An antibody Fv against a CpcS/CpeS chromophore lyase homolog

The binder, an antibody Fv, covered a surface of beta strands and adjoining loops on the chromophore lyase CpcS/CpeS homolog from Gracilariaceae. Part of that surface was rich in isoleucine and aromatic side chains, and part mixed charged residues with hydrophobic ones. Every structure and binding outcome described here came from computation, and none was measured in an experiment.

Target sequence: MTYKNILDKLVGKWIHQRTSYFIHNQQIDYHQEEIKLKQIDNIYISTKDNNSLYQYELSNKINNQKIYYIFSKQEESEFGKLHKITNDEIKYYRFTIHTHNCIKIESVRENISYNEYIYLINNRFKITISILKRGQKYLATSFISEIKIFN

Starting design: VH: QVQLVQSGAEVKKPGASVKVSCKASGYTFTDYTINWMRQAPGQGLEWMGWIFAFVGYTTYADKFQGRVTFTLDTSISTAYMELSRLRSDDTAVYYCARQPVDESALTDALDIWGQGTLVTVSS VL: DVVMTQSPLSLPVTLGQPASISCRSSQSLVNPFDENLLHWYLQKPGQSPQLLIYLASNRFSGVPDRFSGSGSGTDFTLKISRVEAEDVGVYYCMQTLQSPPTFGQGTKLEIK

Here is the predicted structure of the unmutated complex.
Amino acid sequence: MTYKNILDKLVGKWIHQRTSYFIHNQQIDYHQEEIKLKQIDNIYISTKDNNSLYQYELSNKINNQKIYYIFSKQEESEFGKLHKITNDEIKYYRFTIHTHNCIKIESVRENISYNEYIYLINNRFKITISILKRGQKYLATSFISEIKIFN
Amino acid sequence: QVQLVQSGAEVKKPGASVKVSCKASGYTFTDYTINWMRQAPGQGLEWMGWIFAFVGYTTYADKFQGRVTFTLDTSISTAYMELSRLRSDDTAVYYCARQPVDESALTDALDIWGQGTLVTVSS
Amino acid sequence: DVVMTQSPLSLPVTLGQPASISCRSSQSLVNPFDENLLHWYLQKPGQSPQLLIYLASNRFSGVPDRFSGSGSGTDFTLKISRVEAEDVGVYYCMQTLQSPPTFGQGTKLEIK
């Protein structure tokens, strides 16, 4: 069954273009790849009785590494927890469905904050802006554009 | 009191399987991964893989892929490691250790370890 | 796999004197957020490893201030300013930047 929620709008094959600027050391990273985000049904155990799980697998065309995104929230809630799972690590974020076309993802660790905004411009185009700070000092920013490649 | 308590020592014959338990207490079990390591007698530490207690996703070191399985029983905050087709060079102390995935500053470090479980594989 | 090389492998030390342990990685351990993903553990005789230092230089809770970590990139050092009898054991560095996580071979600290 396909959910009619904003998170399902992330599903598809995308041309992913990312420019990251590491302000503190003035380095620039450019990255372009083809990615596929698909919804998965996992039988894995959840201990959150009232939480709905929205599970996605991200893969790219070039390497075999996969990233799993697990959004968990109470039914009717506009916010919840996000776990990003890779072979190397698991990262924890809070997410908010900010508007019908914007998802905010954030993490705060001591004096380090990460903020990411995903804007669903239309069915074929989305933009992501991210900001990494330590205290009030900007460490890095990135801009991502993603264009869907299959109808 | 945060702790990981492992099951007791085991003696196995080659070709058998062993299942080691790791019971967590004093913290929210599902906010952590459980990592498994082993240490052969007189040797260093070797990472075997992890399981994420929230949903049961697993990663296994290539060396153990196909022989090791991690499982959970979240109702009793317990992780399990099962190693099959045992060989004499699998004789080691097996450790579980947790790695936080919440807002903790220790997201990459193994901050609490179990006491270890000696598994002896002999004919 | 990232190879972690410790030196010395055996470290006899006089009680009350300083000790220094080196750890070198085969590649940089700096992530994009300028963190060094290198951790230090002590395994006392007959015990499991315990965390001493995380992210190269941060002391874990309850670790005495005579322990300090330093270094960046590929070269890291653990220092004990005044060795006590309870510091005897094997010290391991561990990297967590690349999968699989890997440990150094260990440095056995002994009181002579």

Binder residues carry the prefix H: for the heavy chain or L: for the light chain, and target residues have no prefix. Numbering runs sequentially along each chain and follows no antibody scheme. Each variant was made from the parent, meaning the best design up to that point, and compared with it.

In the starting model, CDR-H2 lay across target Y68, I70, H83, I85 and I90. CDR-H3 also reached I90, and its H:E103 rested against Y92 while forming a salt bridge with R94. CDR-L1 met R109 and L132, and CDR-L3 touched the loop at N87 and D88.

1. Introducing L:F33K lowered predicted binding to the target. In the parent, this CDR-L1 phenylalanine rested on L132, whereas the lysine variant could not be placed on the target with confidence. R109 and R134 lay nearby, so a plausible cause was the addition of positive charge to an already basic neighbourhood. The parent was kept.

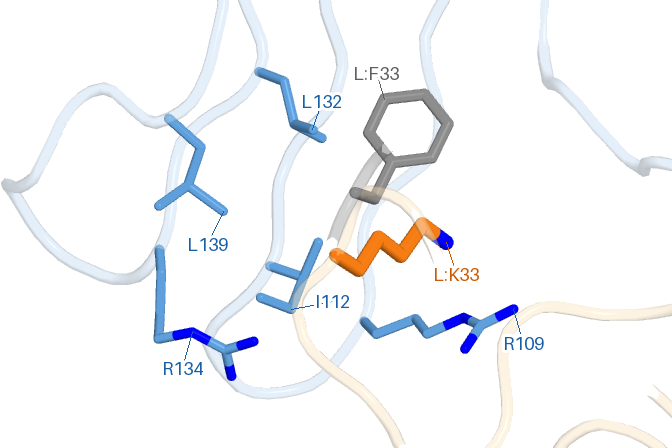
L:F33K, with the old side chain in gray, the new one in orange, and target R109, I112, L132, R134 and L139 in blue. Here and below, any dashes link polar atoms that lie close in one sampled model; the text follows the consensus of the predictions, so the two can differ.

2. Basically, H:Y57D pushed modelled binding downward. The CDR-H2 tyrosine had spread its ring against Y44, Y68, I70 and I85, and with aspartate no reliable binding geometry emerged. A short carboxylate is costly to remove from water and probably could not substitute for a broad ring on such a nonpolar patch. The tyrosine stayed.

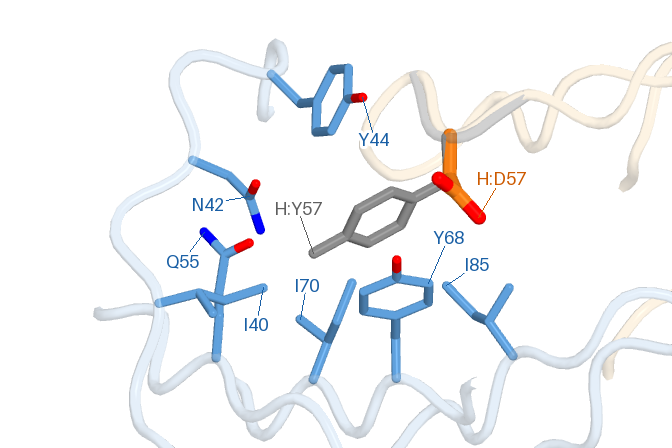
H:Y57D laid onto the parent's pose, with target residues including Y44, Y68, I70 and I85.

3. Summary for L:E35Y: a neutral change in the prediction. The CDR-L1 glutamate had formed a salt bridge with R109. Tyrosine instead hydrogen-bonded to the R109 backbone and to E110, and lay against E110 and I112. The new contacts seemed to compensate for the lost ion pair without exceeding it, and the replacement was not carried forward.

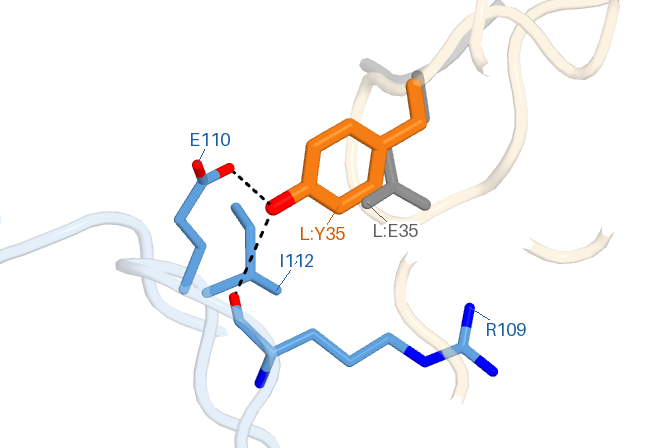
L:E35Y, with the parent laid onto the variant's pose beside target R109, E110 and I112.

4. H:V101G likely disfavored complex formation, according to the model. This CDR-H3 valine had been one of several heavy-chain side chains gathered around I90, and the glycine variant's position on the target was uncertain. Glycine removes the side chain and frees the backbone, so lost packing, a looser loop or both could have been responsible. Valine was retained.

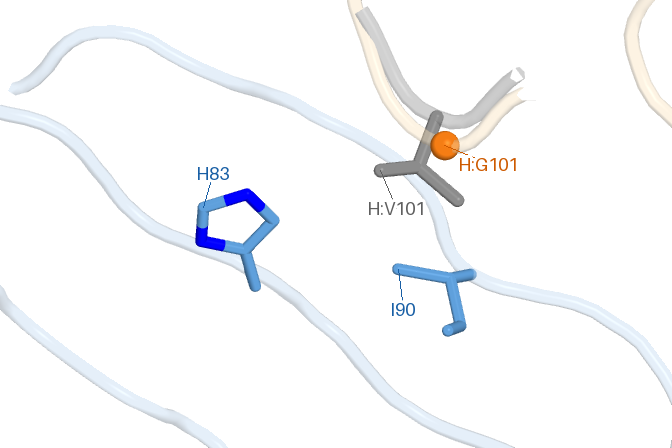
H:V101G beside target H83 and I90.

5. Under the H:F52I variant, interaction with the target was predicted to be disfavored. The CDR-H2 phenylalanine had spanned H83, I85 and I90, while isoleucine gave no dependable model of the complex. Hydrophobicity alone was apparently insufficient here, and the size and flat shape of the phenyl ring may have mattered. The parent stood.

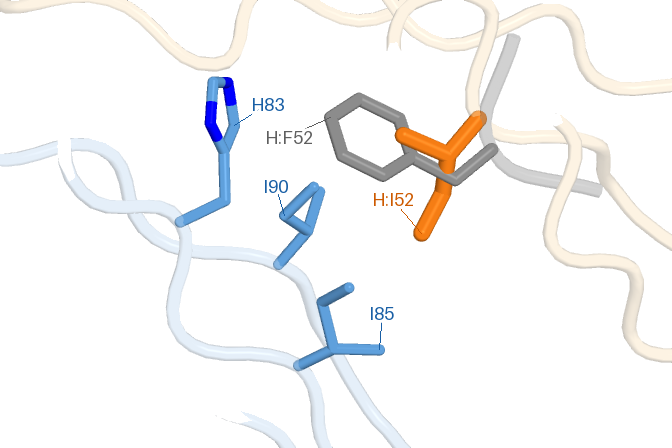
H:F52I among target H83, I85 and I90.

6. Introducing H:V55N reduced computed binding. The valine, also in CDR-H2, had sat against I70, and the asparagine variant did not settle into a trustworthy pose. Although similar in size, asparagine carries an amide that needs hydrogen-bond partners, which this largely aliphatic part of the target probably could not supply. The variant was set aside.

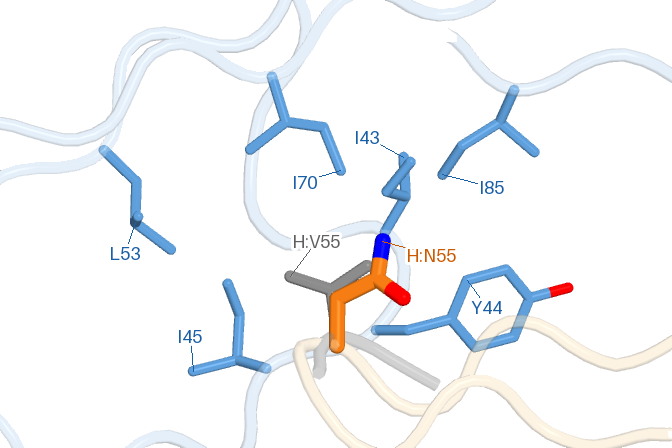
H:V55N with surrounding target residues, including I43, I45, L53 and I70.

7. In short, H:D102L pushed predicted binding down. This CDR-H3 aspartate had only grazed Y92, and the leucine complex was too uncertain for its contacts to be read. So slight an original contact did not explain the result, though a larger, greasy side chain may have suited the loop poorly. The parent was unchanged.

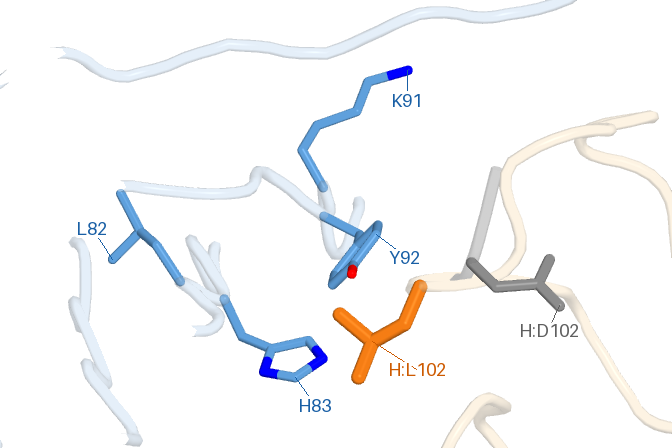
H:D102L laid onto the parent's pose, near target L82, H83, K91 and Y92.

8. Summary for H:T33S: a predicted setback. The CDR-H1 threonine had made marginal contact with I90, and with serine the binder lacked a convincing placement. The contacts offered little explanation. Threonine's extra methyl group might have helped support the binder side chains around I90. Threonine was kept.

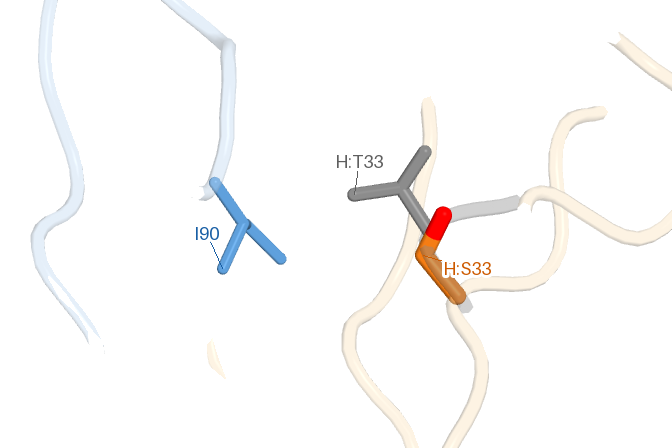
H:T33S next to target I90.

9. L:D34L likely favored complex formation, and the computed gain was large. The CDR-L1 aspartate had made no consistent contact with the target, whereas leucine reached L139 and packed against it. Exchanging an unpartnered carboxylate for a nonpolar side chain presumably let the loop cover hydrophobic surface that it had left unused. This variant became the parent.

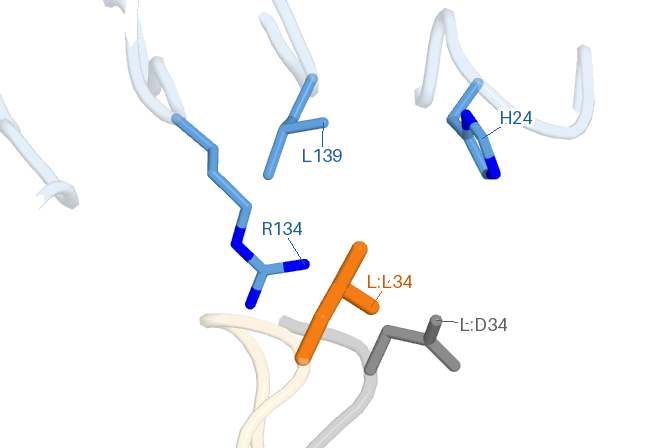
L:D34L with target H24, R134 and L139.

10. Under the H:F52W variant, the modelled interaction was strongly disfavored. Tryptophan touched H83, I85 and I90, just as phenylalanine had, but contacts changed elsewhere. H:D102 gained packing against Y92, while H:F54 lost contact with H83 and L:S99 lost a hydrogen bond to the N87 backbone. The larger ring may have shifted the binder's seating. Together with the isoleucine result, this suggested a site closely fitted to phenylalanine, which was retained.

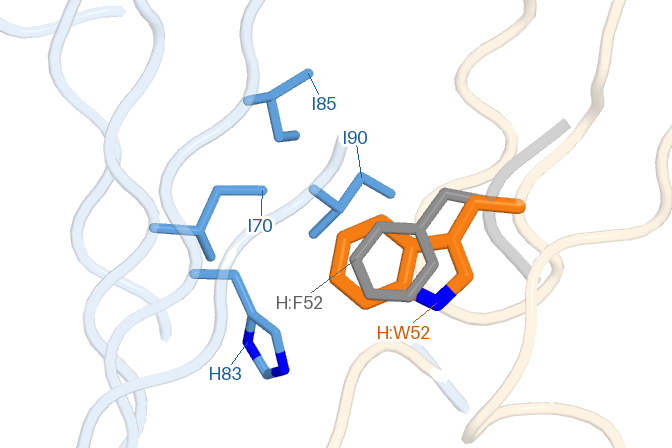
H:F52W among target I70, H83, I85 and I90.

11. Basically, H:D102G moved predicted binding neither up nor down. Glycine, like aspartate, only brushed Y92, and elsewhere L:E35 lost its contact with I112. The acidic side chain thus appeared dispensable. Although the parents differed, this suggested that the earlier leucine result arose from what was added more than from what was removed. The parent kept its aspartate.

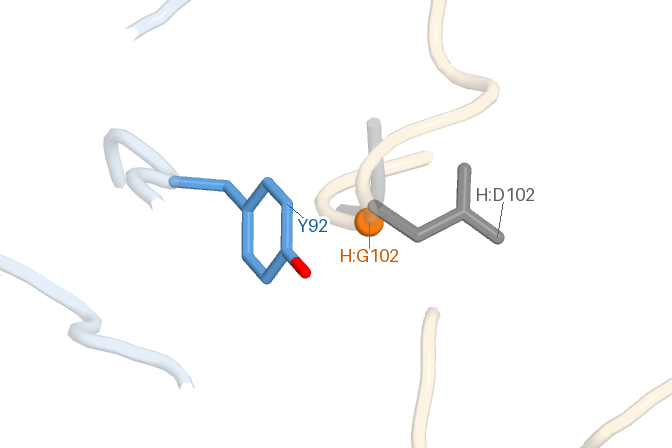
H:D102G beside target Y92.

12. Introducing H:T107N left expected binding about the same. The CDR-H3 threonine had scarcely reached R109, and asparagine packed against it more fully, while L:E35 again lost contact with I112. The two changes may have offset each other, or neither may have mattered much. The replacement was not adopted.

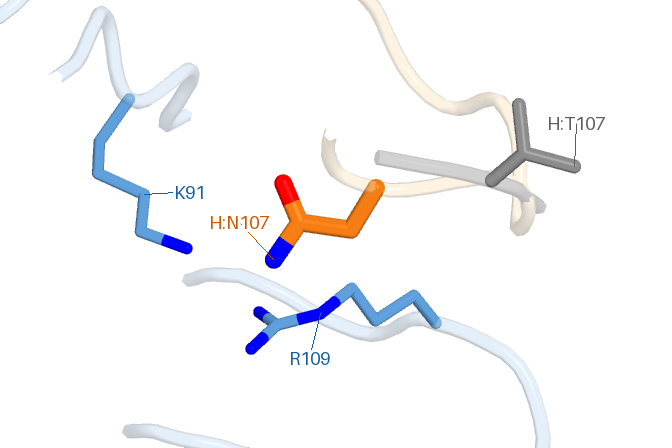
H:T107N near target K91 and R109.

13. Summary for L:F33E: a predicted improvement. Glutamate kept the contact that phenylalanine had made with L132, and added packing against I112, a salt bridge with K91 and a hydrogen bond from its own backbone to R134. L:E35 meanwhile lost its contact with I112. The glutamate's methylene groups apparently supplied enough packing while its carboxylate matched the basic surroundings, a reading that also fitted the poorer result with lysine. This variant became the parent, now carrying L:F33E+L:D34L.

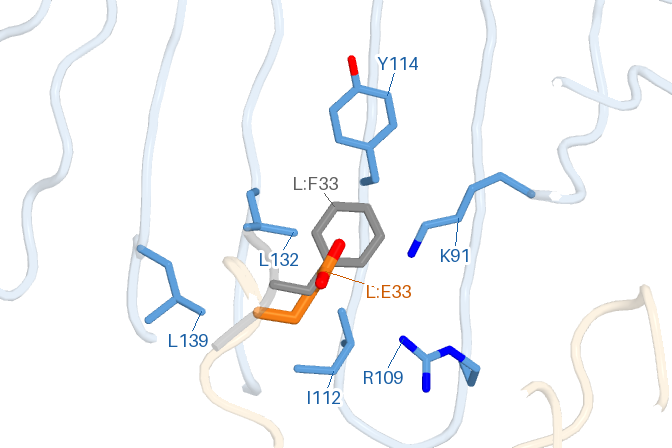
L:F33E with target residues including K91, R109, I112 and L132.

14. H:F54H likely disfavored complex formation, by a wide computed margin. The CDR-H2 phenylalanine had lain against L53, S72 and H83, whereas histidine made only glancing contact with I45, T47 and H83. The smaller, more polar imidazole seemed unable to hold the phenyl ring's place against L53. Phenylalanine stayed.

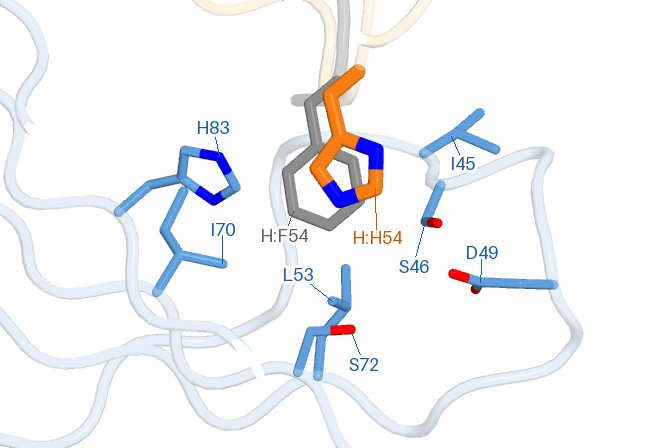
H:F54H with nearby target residues, including I45, L53, S72 and H83.

15. Under the H:D108Y variant, interaction with the target was predicted to be favored. The CDR-H3 aspartate had sat close to E89, bringing like charges together. Tyrosine touched E89, K91 and R109 only lightly. Elsewhere, H:E103 gained a hydrogen bond to the V108 backbone and L:E35 regained contact with I112, while H:A105 lost its packing against E110. With so little direct contact from the ring, the gain probably came from relieved repulsion and some resettling of the loop. The replacement was carried forward.

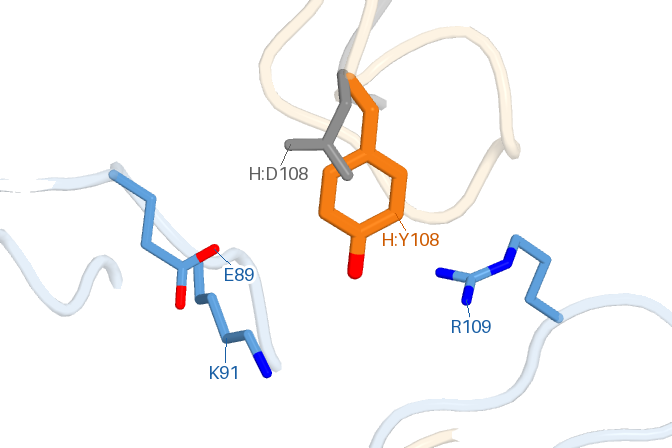
H:D108Y near target E89, K91 and R109.

The best design overall was L:F33E+L:D34L+H:D108Y. Its predicted binding was far better than that of the starting design, and its interface was modelled with confidence.

Final design: VH: QVQLVQSGAEVKKPGASVKVSCKASGYTFTDYTINWMRQAPGQGLEWMGWIFAFVGYTTYADKFQGRVTFTLDTSISTAYMELSRLRSDDTAVYYCARQPVDESALTYALDIWGQGTLVTVSS VL: DVVMTQSPLSLPVTLGQPASISCRSSQSLVNPELENLLHWYLQKPGQSPQLLIYLASNRFSGVPDRFSGSGSGTDFTLKISRVEAEDVGVYYCMQTLQSPPTFGQGTKLEIK

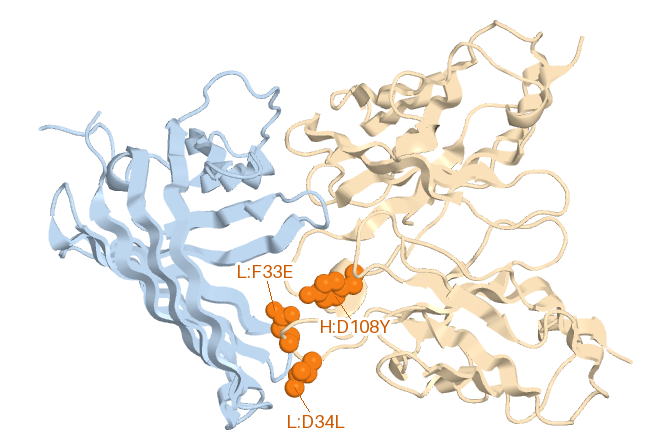
The whole final complex, with the target in pale blue, the binder in pale orange and the side chains that differ from the start as orange spheres.

Against this target, the predictions favored a closely fitted hydrophobic core from the heavy chain. In the final model, H:F52 lay on H83, I85 and I90, H:F54 on L53 and H83, and H:Y57 on Y68 and I85. Beside these rings, the small nonpolar H:V55 met I43 and I70, and H:V101 met I90. Every replacement tried at these positions lowered predicted binding. The salt bridge from H:E103 to R94 and the hydrogen bond from the L:S99 backbone to D88 appeared in both the starting and final models, but neither position was varied.

In CDR-L1, the predictions favored an acid at L:33 to pair with K91, followed by a nonpolar side chain at L:34, where leucine ultimately touched both H24 and L139. L:35 accepted either glutamate or tyrosine near R109. In CDR-H3, an uncharged tyrosine was preferred at H:108, while glycine at H:102 and asparagine at H:107 were tolerated. The predictions argued against positive charge at L:33, an acid facing E89, leucine at H:102, serine at H:33, and side chains that made the hydrophobic core more polar, emptier or more crowded.